The surface this binder covers is mostly greasy and aromatic. On the target, a DUF1569 domain-containing protein from Flavobacteriaceae, helices present several phenylalanines with leucine and alanine between them. Nearby loops add a tyrosine, a proline and a positively charged arginine.

Target sequence: MDSQLYDIAYLIQFRDSLNANVSKSPVAWHLDHTLKVVNRIHNILRSSDPTVYEKRFSLARAFSFTFGYIPRGRAKSPAAVLPPKEIKTEDILSQLEEARENLSDLEKLDQNVNFVHPVFGQLNKKQTKRFLKIHTKHHLKIIRDILGKV

Starting binder, a minibinder of 80 residues: MSFELRLRRRNPREYRLFRRFYRFVKRVLASRDPSRYSDEALEFLAEVAEAFAGDPEAREFLVELLFNLLNERIDELIDQ

Folding the sequences together gives this model.
């Protein structure tokens, strides 16, 4: 995740770039959304009860996590992680700093802190770290496609 | 031309594995206890990961197909 947060910081300079052939949303939307997901999921993990985690089989999780791929546009994002209509650079920077702190704090949490993903089911700490890497990678690729970069 | 037809032409071995994967997913999603397939799914995943190691487009297509079939199954259950 550290290299991905470095990439997010770099991409802020392109915040207003838009390519409707790739995404209906500008770069700023993807940056803000990605950071909201990181920070919201961390807060859920920190407040979770580790004793209720149960390892369950998920075919979707097994294949998606192994191949590091989440299909684009398959599920609506929860309202809590949707960016506002006006996205301020200062808010992206604030969320980025929060994400850096939260990723450091994440390493200290119990192995079985958990949250429930609507497609992948209940995820513990290790599975959540993998999900966040894949989710961030997904939006970074969309941003690179908007900018016409490989 | 659909991805399936392009895959069939360019890599018949991957295409045959893709067909086996499609049938396996349909069976798992039709099951009342999908967890009983966990060992078979892991074996299948290992085979697919190796066979498609140099073909990221095929890997992404497999995951796309899985999510499409999952969404179709969810829609069927909602309609009940």
């Amino acid at each position: 995740m550290d290299s991905q947060l470095y990439d997010i910081a770099y991409l802020i300079q392109f915040r207003d770039s838009l390519n409707a052939n790739v995404s209906k949303s500008p770069v700023a939307w993807h940056l803000d959304h990605t950071l909201k997901v990181v920070n919201r999921i961390h807060n859920i993990l920190r407040s979770s009860d580790p004793t209720v985690y149960e390892k369950r089989f998920s075919l979707a999780r097994a294949f998606s996590f192994t191949f590091g791929y989440i299909p684009r546009g398959r599920a609506k994002s929860p309202a809590a992680v949707l960016p506002p209509k006006e996205i301020k650079t200062e808010d992206i920077l604030s969320q980025l700093e929060e994400a850096r702190e939260n990723l450091s704090d994440l390493e200290k949490l119990d192995q079985n802190v958990n949250f429930v993903h609507p497609v992948f089911g209940q995820l513990n700490k290790k599975q959540t770290k993998r999900f966040l890497k894949i989710h961030t990678k997904h939006h970074l690729k969309i941003i690179r496609d908007i900018l016409g970069k490989v | 031309m659909s991805f399936e037809l392009r895959l069939r032409r360019r890599n018949p071995r991957e295409y045959r594995l893709f067909r086996r994967f499609y049938r396996f997913v349909k069976r798992v999603l039709a099951s009342r206890d999908p967890s009983r397939y966990s060992d078979e799914a892991l074996e299948f995943l290992a085979e697919v990961a190796e066979a498609f190691a140099g073909d990221p487009e095929a890997r992404e297509f497999l995951v796309e197909l899985l999510f499409n079939l999952l969404n179709e199954r969810i829609d069927e259950l909602i309609d009940q």

Three binder helices meet this surface. In helix 2, Phe21 rests on the target's Phe63, while Val25 and Val28 cover its Leu59. In helix 3, Ser38 and Ala41 meet the target's Phe57, and Leu45 reaches into the Phe63 and Phe67 region. In helix 4, Val63, Leu66 and Phe67 supply more greasy contact, and Glu64 and Asn68 supply polar contacts at the target's Tyr69 and Arg74.

Every structure and binding outcome here was computed from predicted interfaces; nothing has been measured. Each variant was built on the running best, the most favorably predicted design up to that point.

## Variant 1: binder positions 35, 48, 60 and 63

The edits were Ser35→Lys + Val48→Phe + Glu60→Val + Val63→Leu. Ser35 had only grazed the target's Phe57. Val48 sat against Phe67, Glu60 against Tyr69, and Val63 against a group including Phe63, Phe67 and Tyr69. Put simply, these edits are predicted to make the binder stick to the target much less tightly, so the starting design stayed the running best. The model settled on no reliable placement, leaving no new contacts to read. Added bulk at 48 and 63 may have fitted poorly, but the four edits cannot be separated.

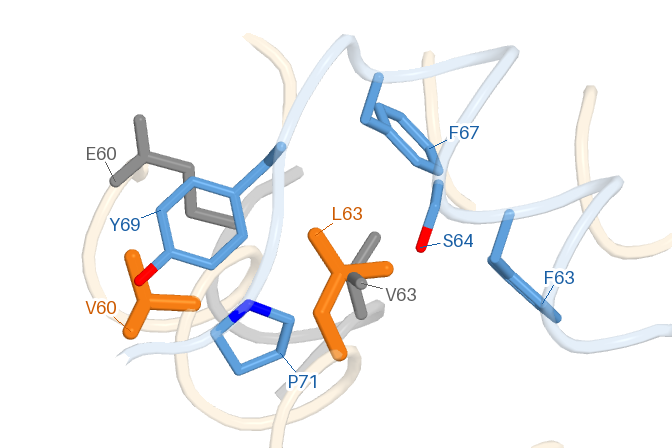
Close-up of Val63→Leu and Glu60→Val, with old side chains gray, new ones orange and the target's residues, including Phe63, Phe67 and Tyr69, blue. Throughout, dashed lines are the polar contacts of just the one model drawn; the text counts only contacts that most of the models share.

## Variant 2: binder positions 21 and 64

The edits were Phe21→Gln + Glu64→Asp. Phe21 had packed against the target's Phe63. Glu64 had hydrogen-bonded to Tyr69 and paired its charge with Arg74. The double variant, modelled in complex with the target, was seemingly a much weaker binder, and the running best stood. Its docking was too uncertain to interpret. Polar glutamine is a plausible poor match for the target's Phe63, though the pair leaves each edit's share unknown.

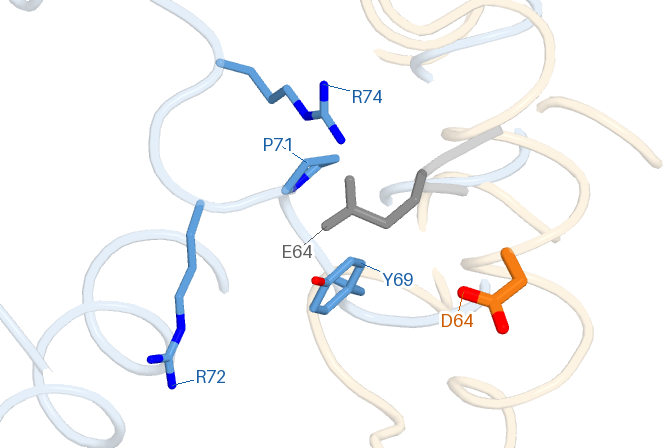
Close-up of Glu64→Asp, laid onto the earlier design's pose, near the target's Tyr69, Pro71 and Arg74.

## Variant 3: binder positions 63 and 64

The edits were Val63→Phe + Glu64→Asp. Val63 had touched the target's Phe63, Ser64, Phe67, Tyr69 and Pro71, and its neighbor Glu64 held Tyr69 and Arg74. After these edits, the binder is predicted to bind far more loosely, and the running best was unchanged. No trustworthy interface came out of the model. Phenylalanine is much larger than valine and may have been too big for this spot, but the aspartate came with it.

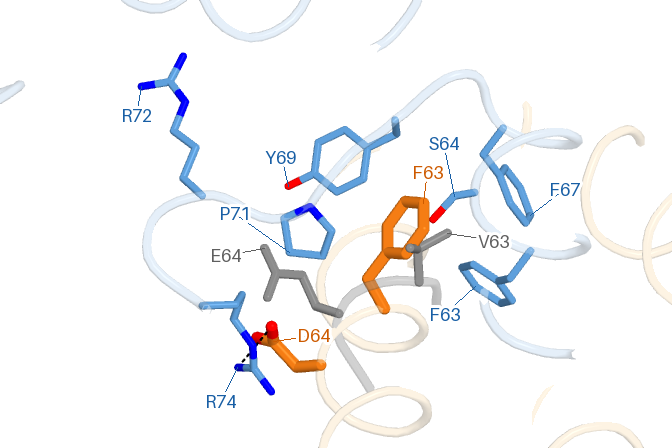
Close-up of Val63→Phe and Glu64→Asp beside the target's Phe63, Phe67, Tyr69 and Arg74.

## Variant 4: binder positions 24 and 45

The edits were Phe24→Pro + Leu45→Ala. Phe24, in helix 2, had only brushed the target's Leu59. Leu45, in helix 3, had packed on Ala62, Phe63, Thr66 and Phe67. Put simply, the pair is predicted to make this binder stick much less tightly, and it was not carried forward. Again the model gave no dependable pose. Proline tends to disrupt helices and alanine offers less greasy surface, so either edit could have contributed.

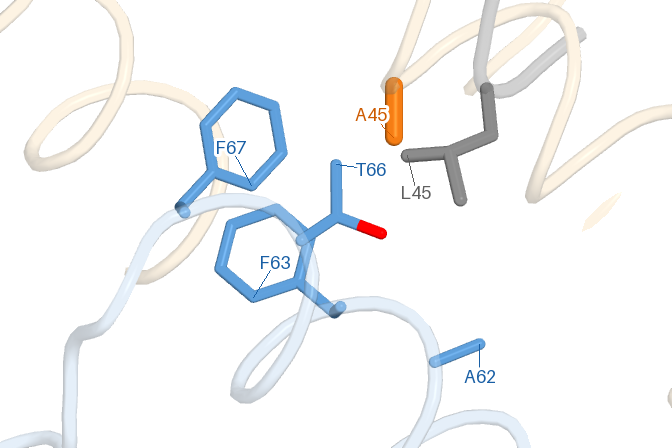
Close-up of Leu45→Ala facing the target's Ala62, Phe63, Thr66 and Phe67.

## Variant 5: binder positions 34, 45, 63 and 66

The edits were Pro34→Phe + Leu45→Ala + Val63→Ile + Leu66→Lys. Pro34 had made slight contact with the target's Phe57. Leu45 and Val63 had packed across the Phe63 and Phe67 region, and Leu66 on Leu59, Ala60 and Phe63. This variant, modelled in complex with the target, was seemingly a much weaker binder, and the running best remained. The binder's position could not be modelled with confidence. A charged lysine in place of Leu66 looks ill suited to greasy neighbors, but it was one edit of four.

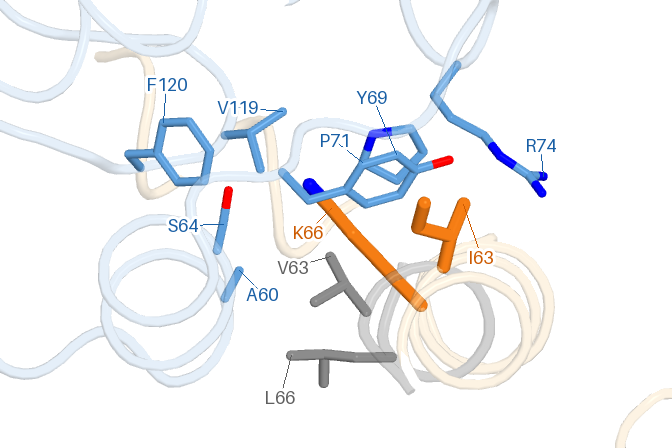
Close-up of Val63→Ile and Leu66→Lys, laid onto the earlier design's pose, near the target's Ala60, Tyr69, Pro71 and Phe120.

## Variant 6: binder positions 28, 64, 67 and 71

The edits were Val28→Ile + Glu64→Phe + Phe67→Trp + Asn71→Gln. Val28 had covered the target's Leu59. Glu64 had held Tyr69 and Arg74, and the binder's Phe67 had reached Ala60, Pro71, Val119 and Phe120. Asn71 had skimmed Arg74. After these edits, the binder is expected to bind more loosely, and the running best was kept. Ile28 still met Leu59 and Gln71 packed on Arg74, but Phe64 had no steady contact, and Trp67 touched Ala60, Phe63 and Pro71 while losing Val119 and Phe120. The loss of Glu64's polar contacts may have mattered, though no edit was tested alone.

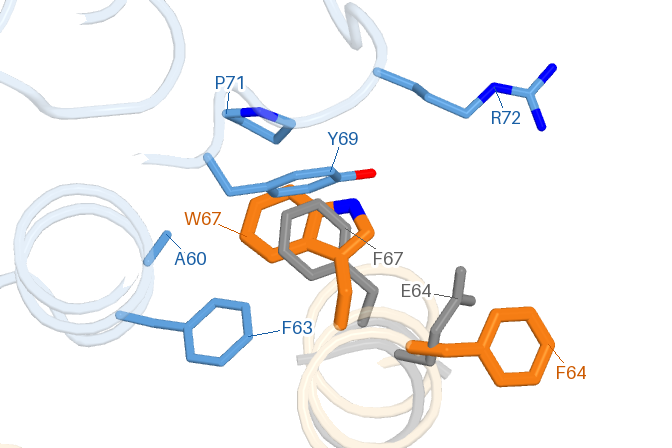
Close-up of Phe67→Trp and Glu64→Phe, with the old binder laid onto the new pose, near the target's Ala60, Phe63, Tyr69 and Pro71.

## Variant 7: binder positions 48 and 59

The edits were Val48→Ala + Arg59→Tyr. Both old side chains had packed on the target's Phe67, one from helix 3 and the other from helix 4. Put simply, this pair is predicted to make the binder stick much less tightly, so the running best held. There was no firm pose from which to read contacts. Alanine's smaller greasy surface may have weakened the grip on Phe67, but the tyrosine's effect is not isolated.

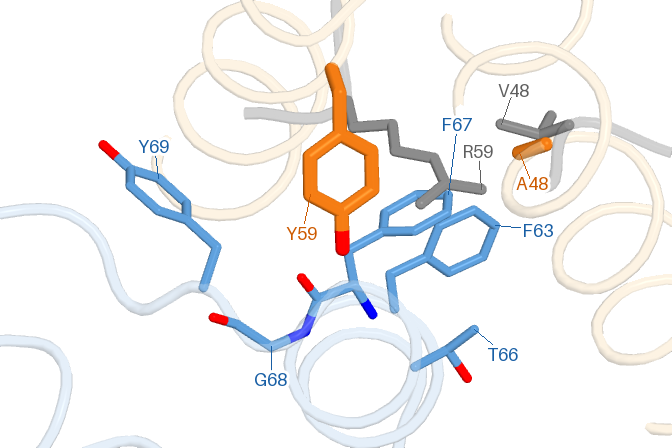
Close-up of Arg59→Tyr and Val48→Ala, laid onto the earlier design's pose, near the target's Phe63, Thr66 and Phe67.

## Variant 8: binder positions 41, 45, 48 and 60

The edits were Ala41→Ser + Leu45→Tyr + Val48→Ile + Glu60→Gln. Ala41 had packed on the target's Phe57, Leu45 on Ala62, Phe63, Thr66 and Phe67, Val48 on Phe67, and Glu60 on Tyr69. The four-edit variant, modelled in complex with the target, was seemingly a much weaker binder, and the running best did not change. The predicted arrangement was too doubtful to supply contacts. Tyrosine is bulkier and more polar than leucine, a possible problem at 45, but three other edits changed alongside it.

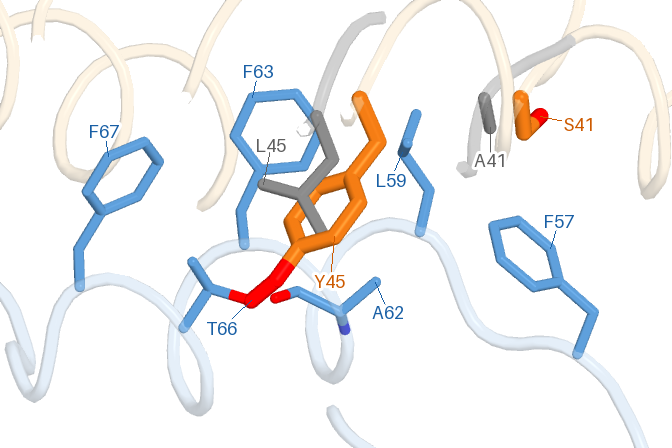
Close-up of Leu45→Tyr and Ala41→Ser near the target's Phe57, Ala62, Phe63 and Phe67.

## Variant 9: binder positions 45, 59, 60 and 66

The edits were Leu45→Ile + Arg59→Val + Glu60→Trp + Leu66→Trp. Leu45 had packed around the target's Phe63 and Phe67, Arg59 on Phe67, Glu60 on Tyr69, and Leu66 on Leu59, Ala60 and Phe63. After these edits, the binder is predicted to bind far more loosely, and the running best stayed in place. The model found no convincing way to seat the binder. Two large tryptophans may have crowded helix 4, although the result cannot be pinned on them.

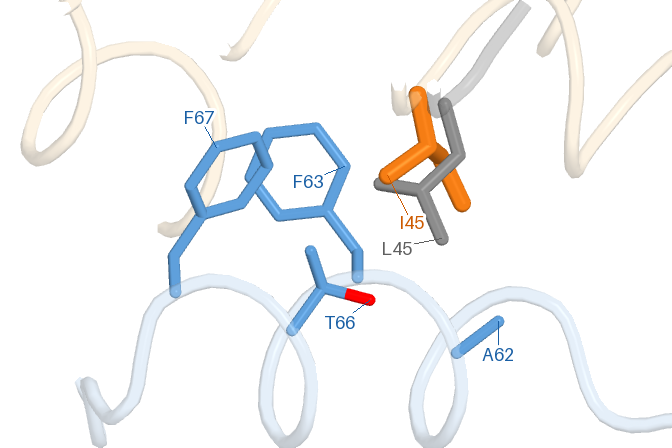
Close-up of Leu45→Ile near the target's Ala62, Phe63, Thr66 and Phe67.

## Variant 10: binder position 64

The single edit was Glu64→Lys. Glu64 had hydrogen-bonded to the target's Tyr69, packed on Tyr69 and Pro71, and formed a salt bridge with Arg74. Put simply, Glu64→Lys is predicted to make this binder stick less tightly, and glutamate stayed in the running best. Lys64 only grazed Tyr69, and Glu60 lost its own contact there. The likely reason is charge: lysine cannot form a salt bridge with Arg74, and the two positive groups would repel.

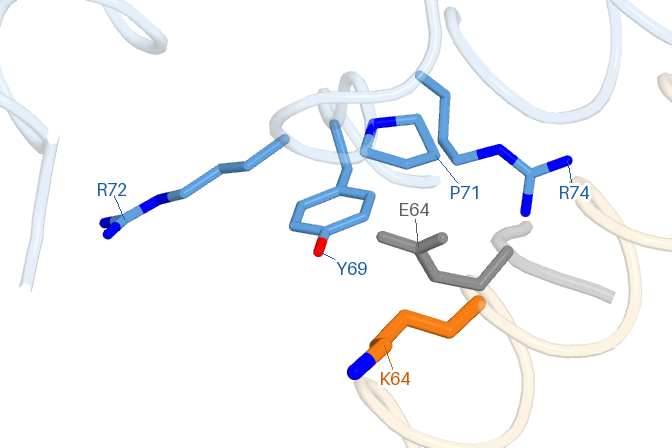
Close-up of Glu64→Lys near the target's Tyr69, Pro71 and Arg74.

## Variant 11: binder position 59

The single edit was Arg59→Gln. Arg59, in helix 4, had packed on the target's Phe67. This variant, modelled in complex with the target, was seemingly a stronger binder, and it became the running best. Gln59 still packed on Phe67, and the binder's Leu62 now met Phe63. Removing a positive charge beside an aromatic, greasy patch may have helped, but the small change in contacts does not settle the reason.

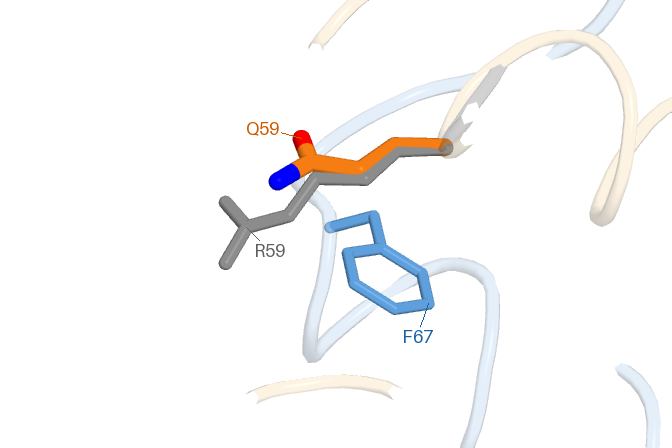
Close-up of Arg59→Gln against the target's Phe67.

## Variant 12: binder position 48

The single edit was Val48→Ser. Val48 had packed on the target's Phe67. After Val48→Ser, the binder is expected to bind more loosely, and valine was retained. Ser48 still touched Phe67 and Leu62 gained contact with it, while Val28 lost Leu59. Serine is smaller and more polar than valine, which probably made it a poorer partner for a phenylalanine.

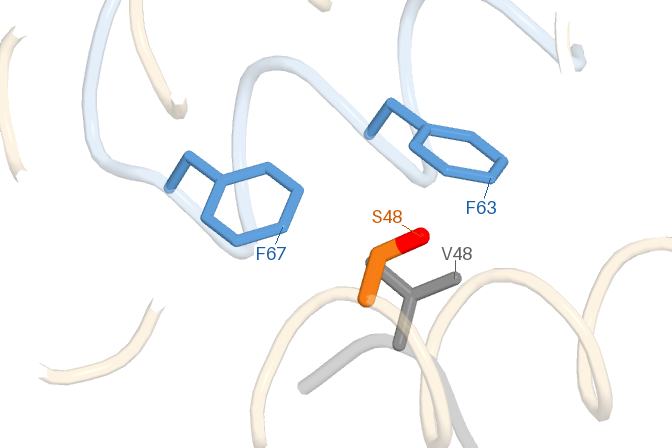
Close-up of Val48→Ser near the target's Phe63 and Phe67.

## Variant 13: binder positions 35 and 64

The edits were Ser35→Gln + Glu64→Asp. Ser35 had barely met the target's Phe57, while Glu64 had held Tyr69 and Arg74. Put simply, this pair is predicted to make the binder stick to the target much more tightly, and it became the running best. Gln35 packed on Arg56 and Phe57, and its side chain hydrogen-bonded to Phe57's backbone. Asp64 kept the hydrogen bond to Tyr69 but lost the salt bridge to Arg74. The longer, polar glutamine may account for much of the gain, but the edits were not separated.

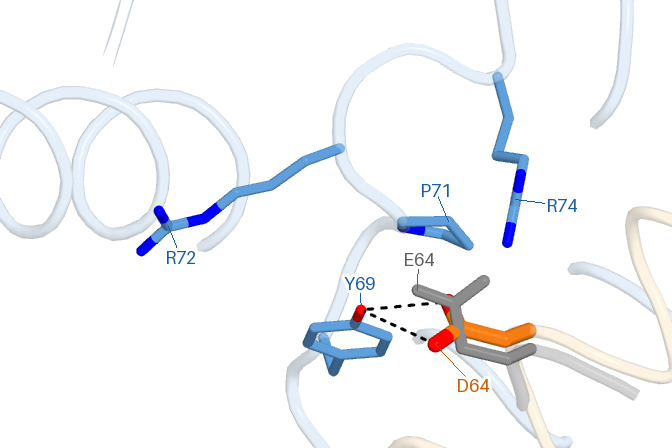
Close-up of Glu64→Asp near the target's Tyr69, Pro71 and Arg74.

## Variant 14: binder positions 28, 45, 60 and 71

The edits were Val28→Thr + Leu45→Trp + Glu60→Ile + Asn71→Glu. Val28 was near the target's Leu59, Leu45 packed on Ala62, Phe63 and Thr66, Glu60 on Tyr69, and Asn71 skimmed Arg74. This variant, modelled in complex with the target, was seemingly a much weaker binder, and the running best stood. Trp45 hydrogen-bonded to Thr66 and to Ala62's backbone, and Glu71 formed a salt bridge with Arg74. Thr28 had no steady contact, however, and Val48 and Ala49 lost Phe67. Tryptophan's size may have disturbed the neighboring contacts, but the size of the drop remains unexplained.

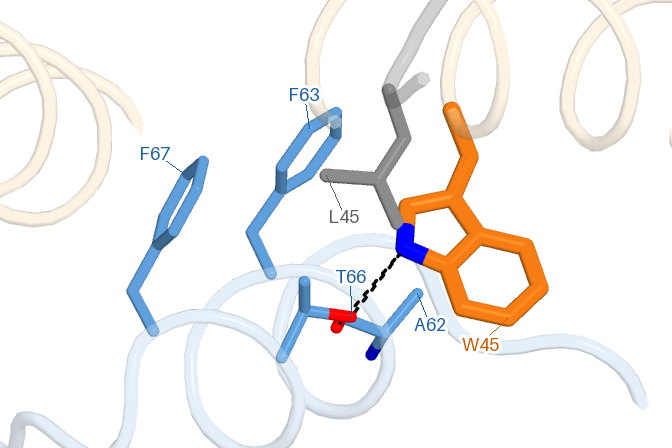
Close-up of Leu45→Trp near the target's Ala62, Phe63, Thr66 and Phe67.

## Variant 15: binder positions 34, 52, 68 and 75

The edits were Pro34→Glu + Phe52→Met + Asn68→Ala + Asp75→Pro. Pro34 had brushed the target's Phe57 and Asn68 had hydrogen-bonded to Arg74; Phe52 and Asp75 had no steady target contact. After these edits, the binder is predicted to bind more tightly, and the variant became the running best. Glu34's side chain hydrogen-bonded to Leu59's backbone, while Ala68 barely met Arg74. Leu42 gained Phe57, Leu45 regained Phe67, and Leu62 regained Phe63. The new polar contact from Glu34 may have helped, but credit belongs to the set.

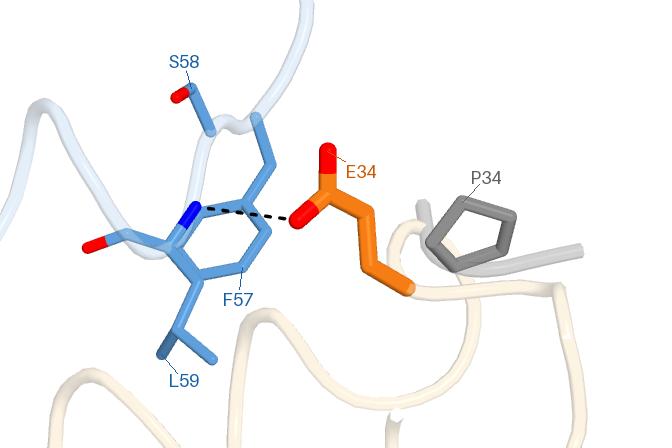
Close-up of Pro34→Glu near the target's Phe57, Ser58 and Leu59.

## Variant 16: binder positions 24, 60, 68 and 77

The edits were Phe24→Thr + Glu60→Lys + Ala68→Ile + Leu77→Ser. Phe24 had lightly touched the target's Leu59, Glu60 packed on Tyr69, and Ala68 barely met Arg74. Leu77 lay in a loop without steady contact. Put simply, these edits are predicted to make this binder stick less tightly, so they were not kept. Thr24 lost its touch, Lys60 still packed on Tyr69, and Ile68 packed on Arg74. With contacts mostly kept or gained, the interface does not explain the decline.

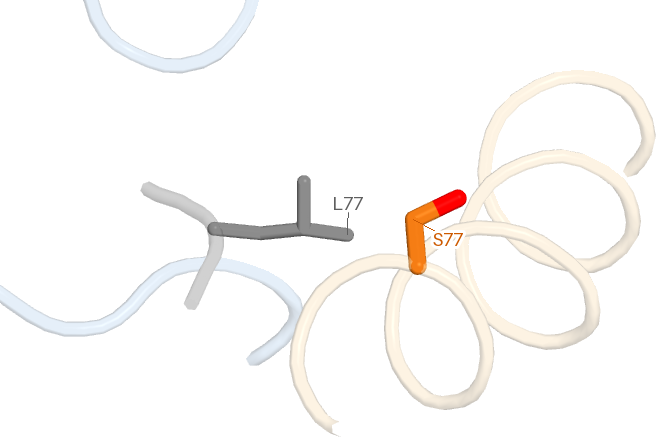
Close-up of Leu77→Ser, with the old binder laid onto the new pose and no target residue near enough to be drawn.

## Variant 17: binder positions 35, 38, 77 and 79

The edits were Gln35→Glu + Ser38→Val + Leu77→Ile + Asp79→Ala. Gln35 had packed on the target's Arg56 and Phe57 and hydrogen-bonded to Phe57's backbone. Ser38 had packed on Phe57; the two loop residues had no steady contact. This variant, modelled in complex with the target, was seemingly a weaker binder, and the running best remained. Glu35 kept the hydrogen bond but lost its packing on Arg56, Val38 stayed on Phe57, and Leu42 lost Phe57. These modest losses offer only a partial explanation.

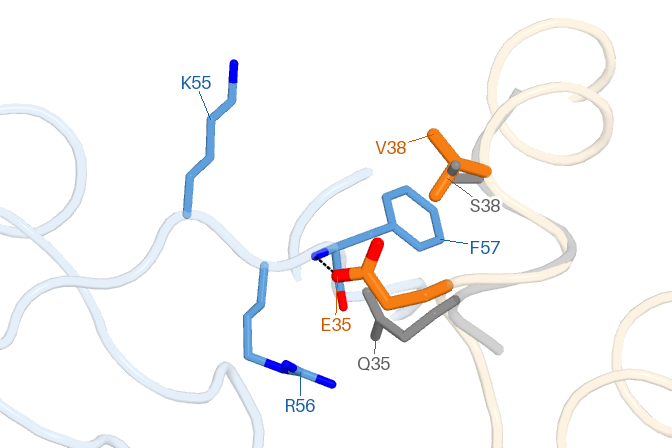
Close-up of Gln35→Glu and Ser38→Val near the target's Lys55, Arg56 and Phe57.

## Variant 18: binder position 35

The single edit was Gln35→Tyr, again replacing the residue that packed on the target's Arg56 and Phe57 and hydrogen-bonded to Phe57's backbone. After Gln35→Tyr, the binder is expected to bind more loosely, and glutamine was kept. Tyr35 packed on both residues and hydrogen-bonded to Arg56, but the bond to Phe57's backbone was gone. Losing that polar contact, or adding an aromatic ring's bulk, may explain the decline.

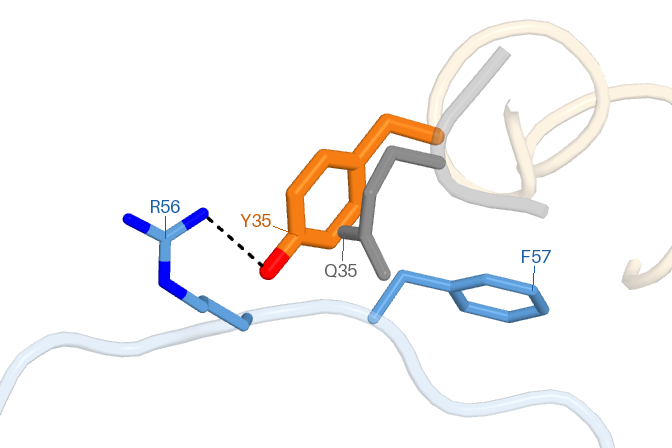
Close-up of Gln35→Tyr near the target's Arg56 and Phe57.

## Variant 19: binder positions 34, 35, 60 and 63

The edits were Glu34→Leu + Gln35→Glu + Glu60→Leu + Val63→Pro. Glu34 and Gln35 had hydrogen-bonded to the backbones of the target's Leu59 and Phe57. Glu60 had packed on Tyr69, and Val63 on Ser64, Phe67, Tyr69 and Pro71. Put simply, this set is predicted to make the binder stick much less tightly, and it was set aside. No reliable pose emerged. Proline within helix 4 is a likely source of trouble, and leucine cannot replace Glu34's side-chain hydrogen bond, but the shares are unknown.

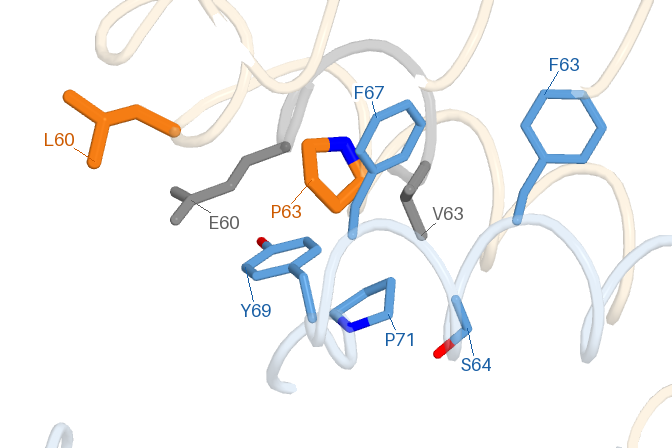
Close-up of Val63→Pro and Glu60→Leu, laid onto the earlier design's pose, near the target's Phe63, Phe67, Tyr69 and Pro71.

## The overall best

The best design was the variant with Pro34→Glu + Phe52→Met + Asn68→Ala + Asp75→Pro, which also carried the earlier Arg59→Gln and Ser35→Gln + Glu64→Asp. It is predicted to bind much more tightly than the starting design.

Final binder sequence: MSFELRLRRRNPREYRLFRRFYRFVKRVLASRDEQRYSDEALEFLAEVAEAMAGDPEAQEFLVDLLFALLNERIPELIDQ

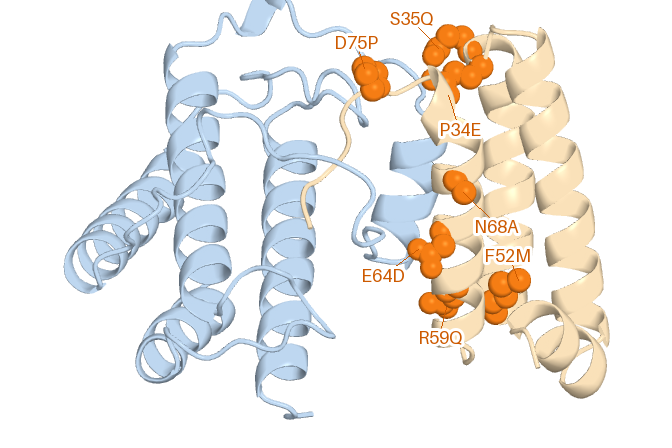
The whole complex, with the target pale blue, the binder pale orange, and the side chains that differ from the start shown as orange spheres.

## What this target wants from a binder

The predictions favor a greasy center with polar contacts at its edges. Binder residues Phe21, Leu45, Val48, Leu62, Val63, Leu66 and Phe67 cover much of the target's Phe63, Phe67 and neighboring surface. Valine at 48 is the best supported of these, since serine alone was predicted to weaken binding. Every replacement tried at 45, 63 or 66 came in a much weaker variant, but always with other edits, so keeping Leu45, Val63 and Leu66 is prudent rather than proven.

At the edge near the target's Phe57, position 35 favors glutamine: tyrosine alone was predicted to be worse, and glutamate appeared only in weaker sets. Glutamate at 34 offers a hydrogen bond to Leu59's backbone, though its own value was never isolated. At 59, glutamine was favored over arginine in a direct comparison.

Position 64 appears to need an acidic side chain to meet the target's Tyr69. Lysine alone was predicted to weaken binding, and positive charge near Arg74 is best avoided. Aspartate serves in the best design, but it also appeared in two much weaker pairs, so its advantage over glutamate is unresolved. Proline inside the helices is also a poor bet, as both variants that placed one at 24 or 63 fell far behind, each with other edits present.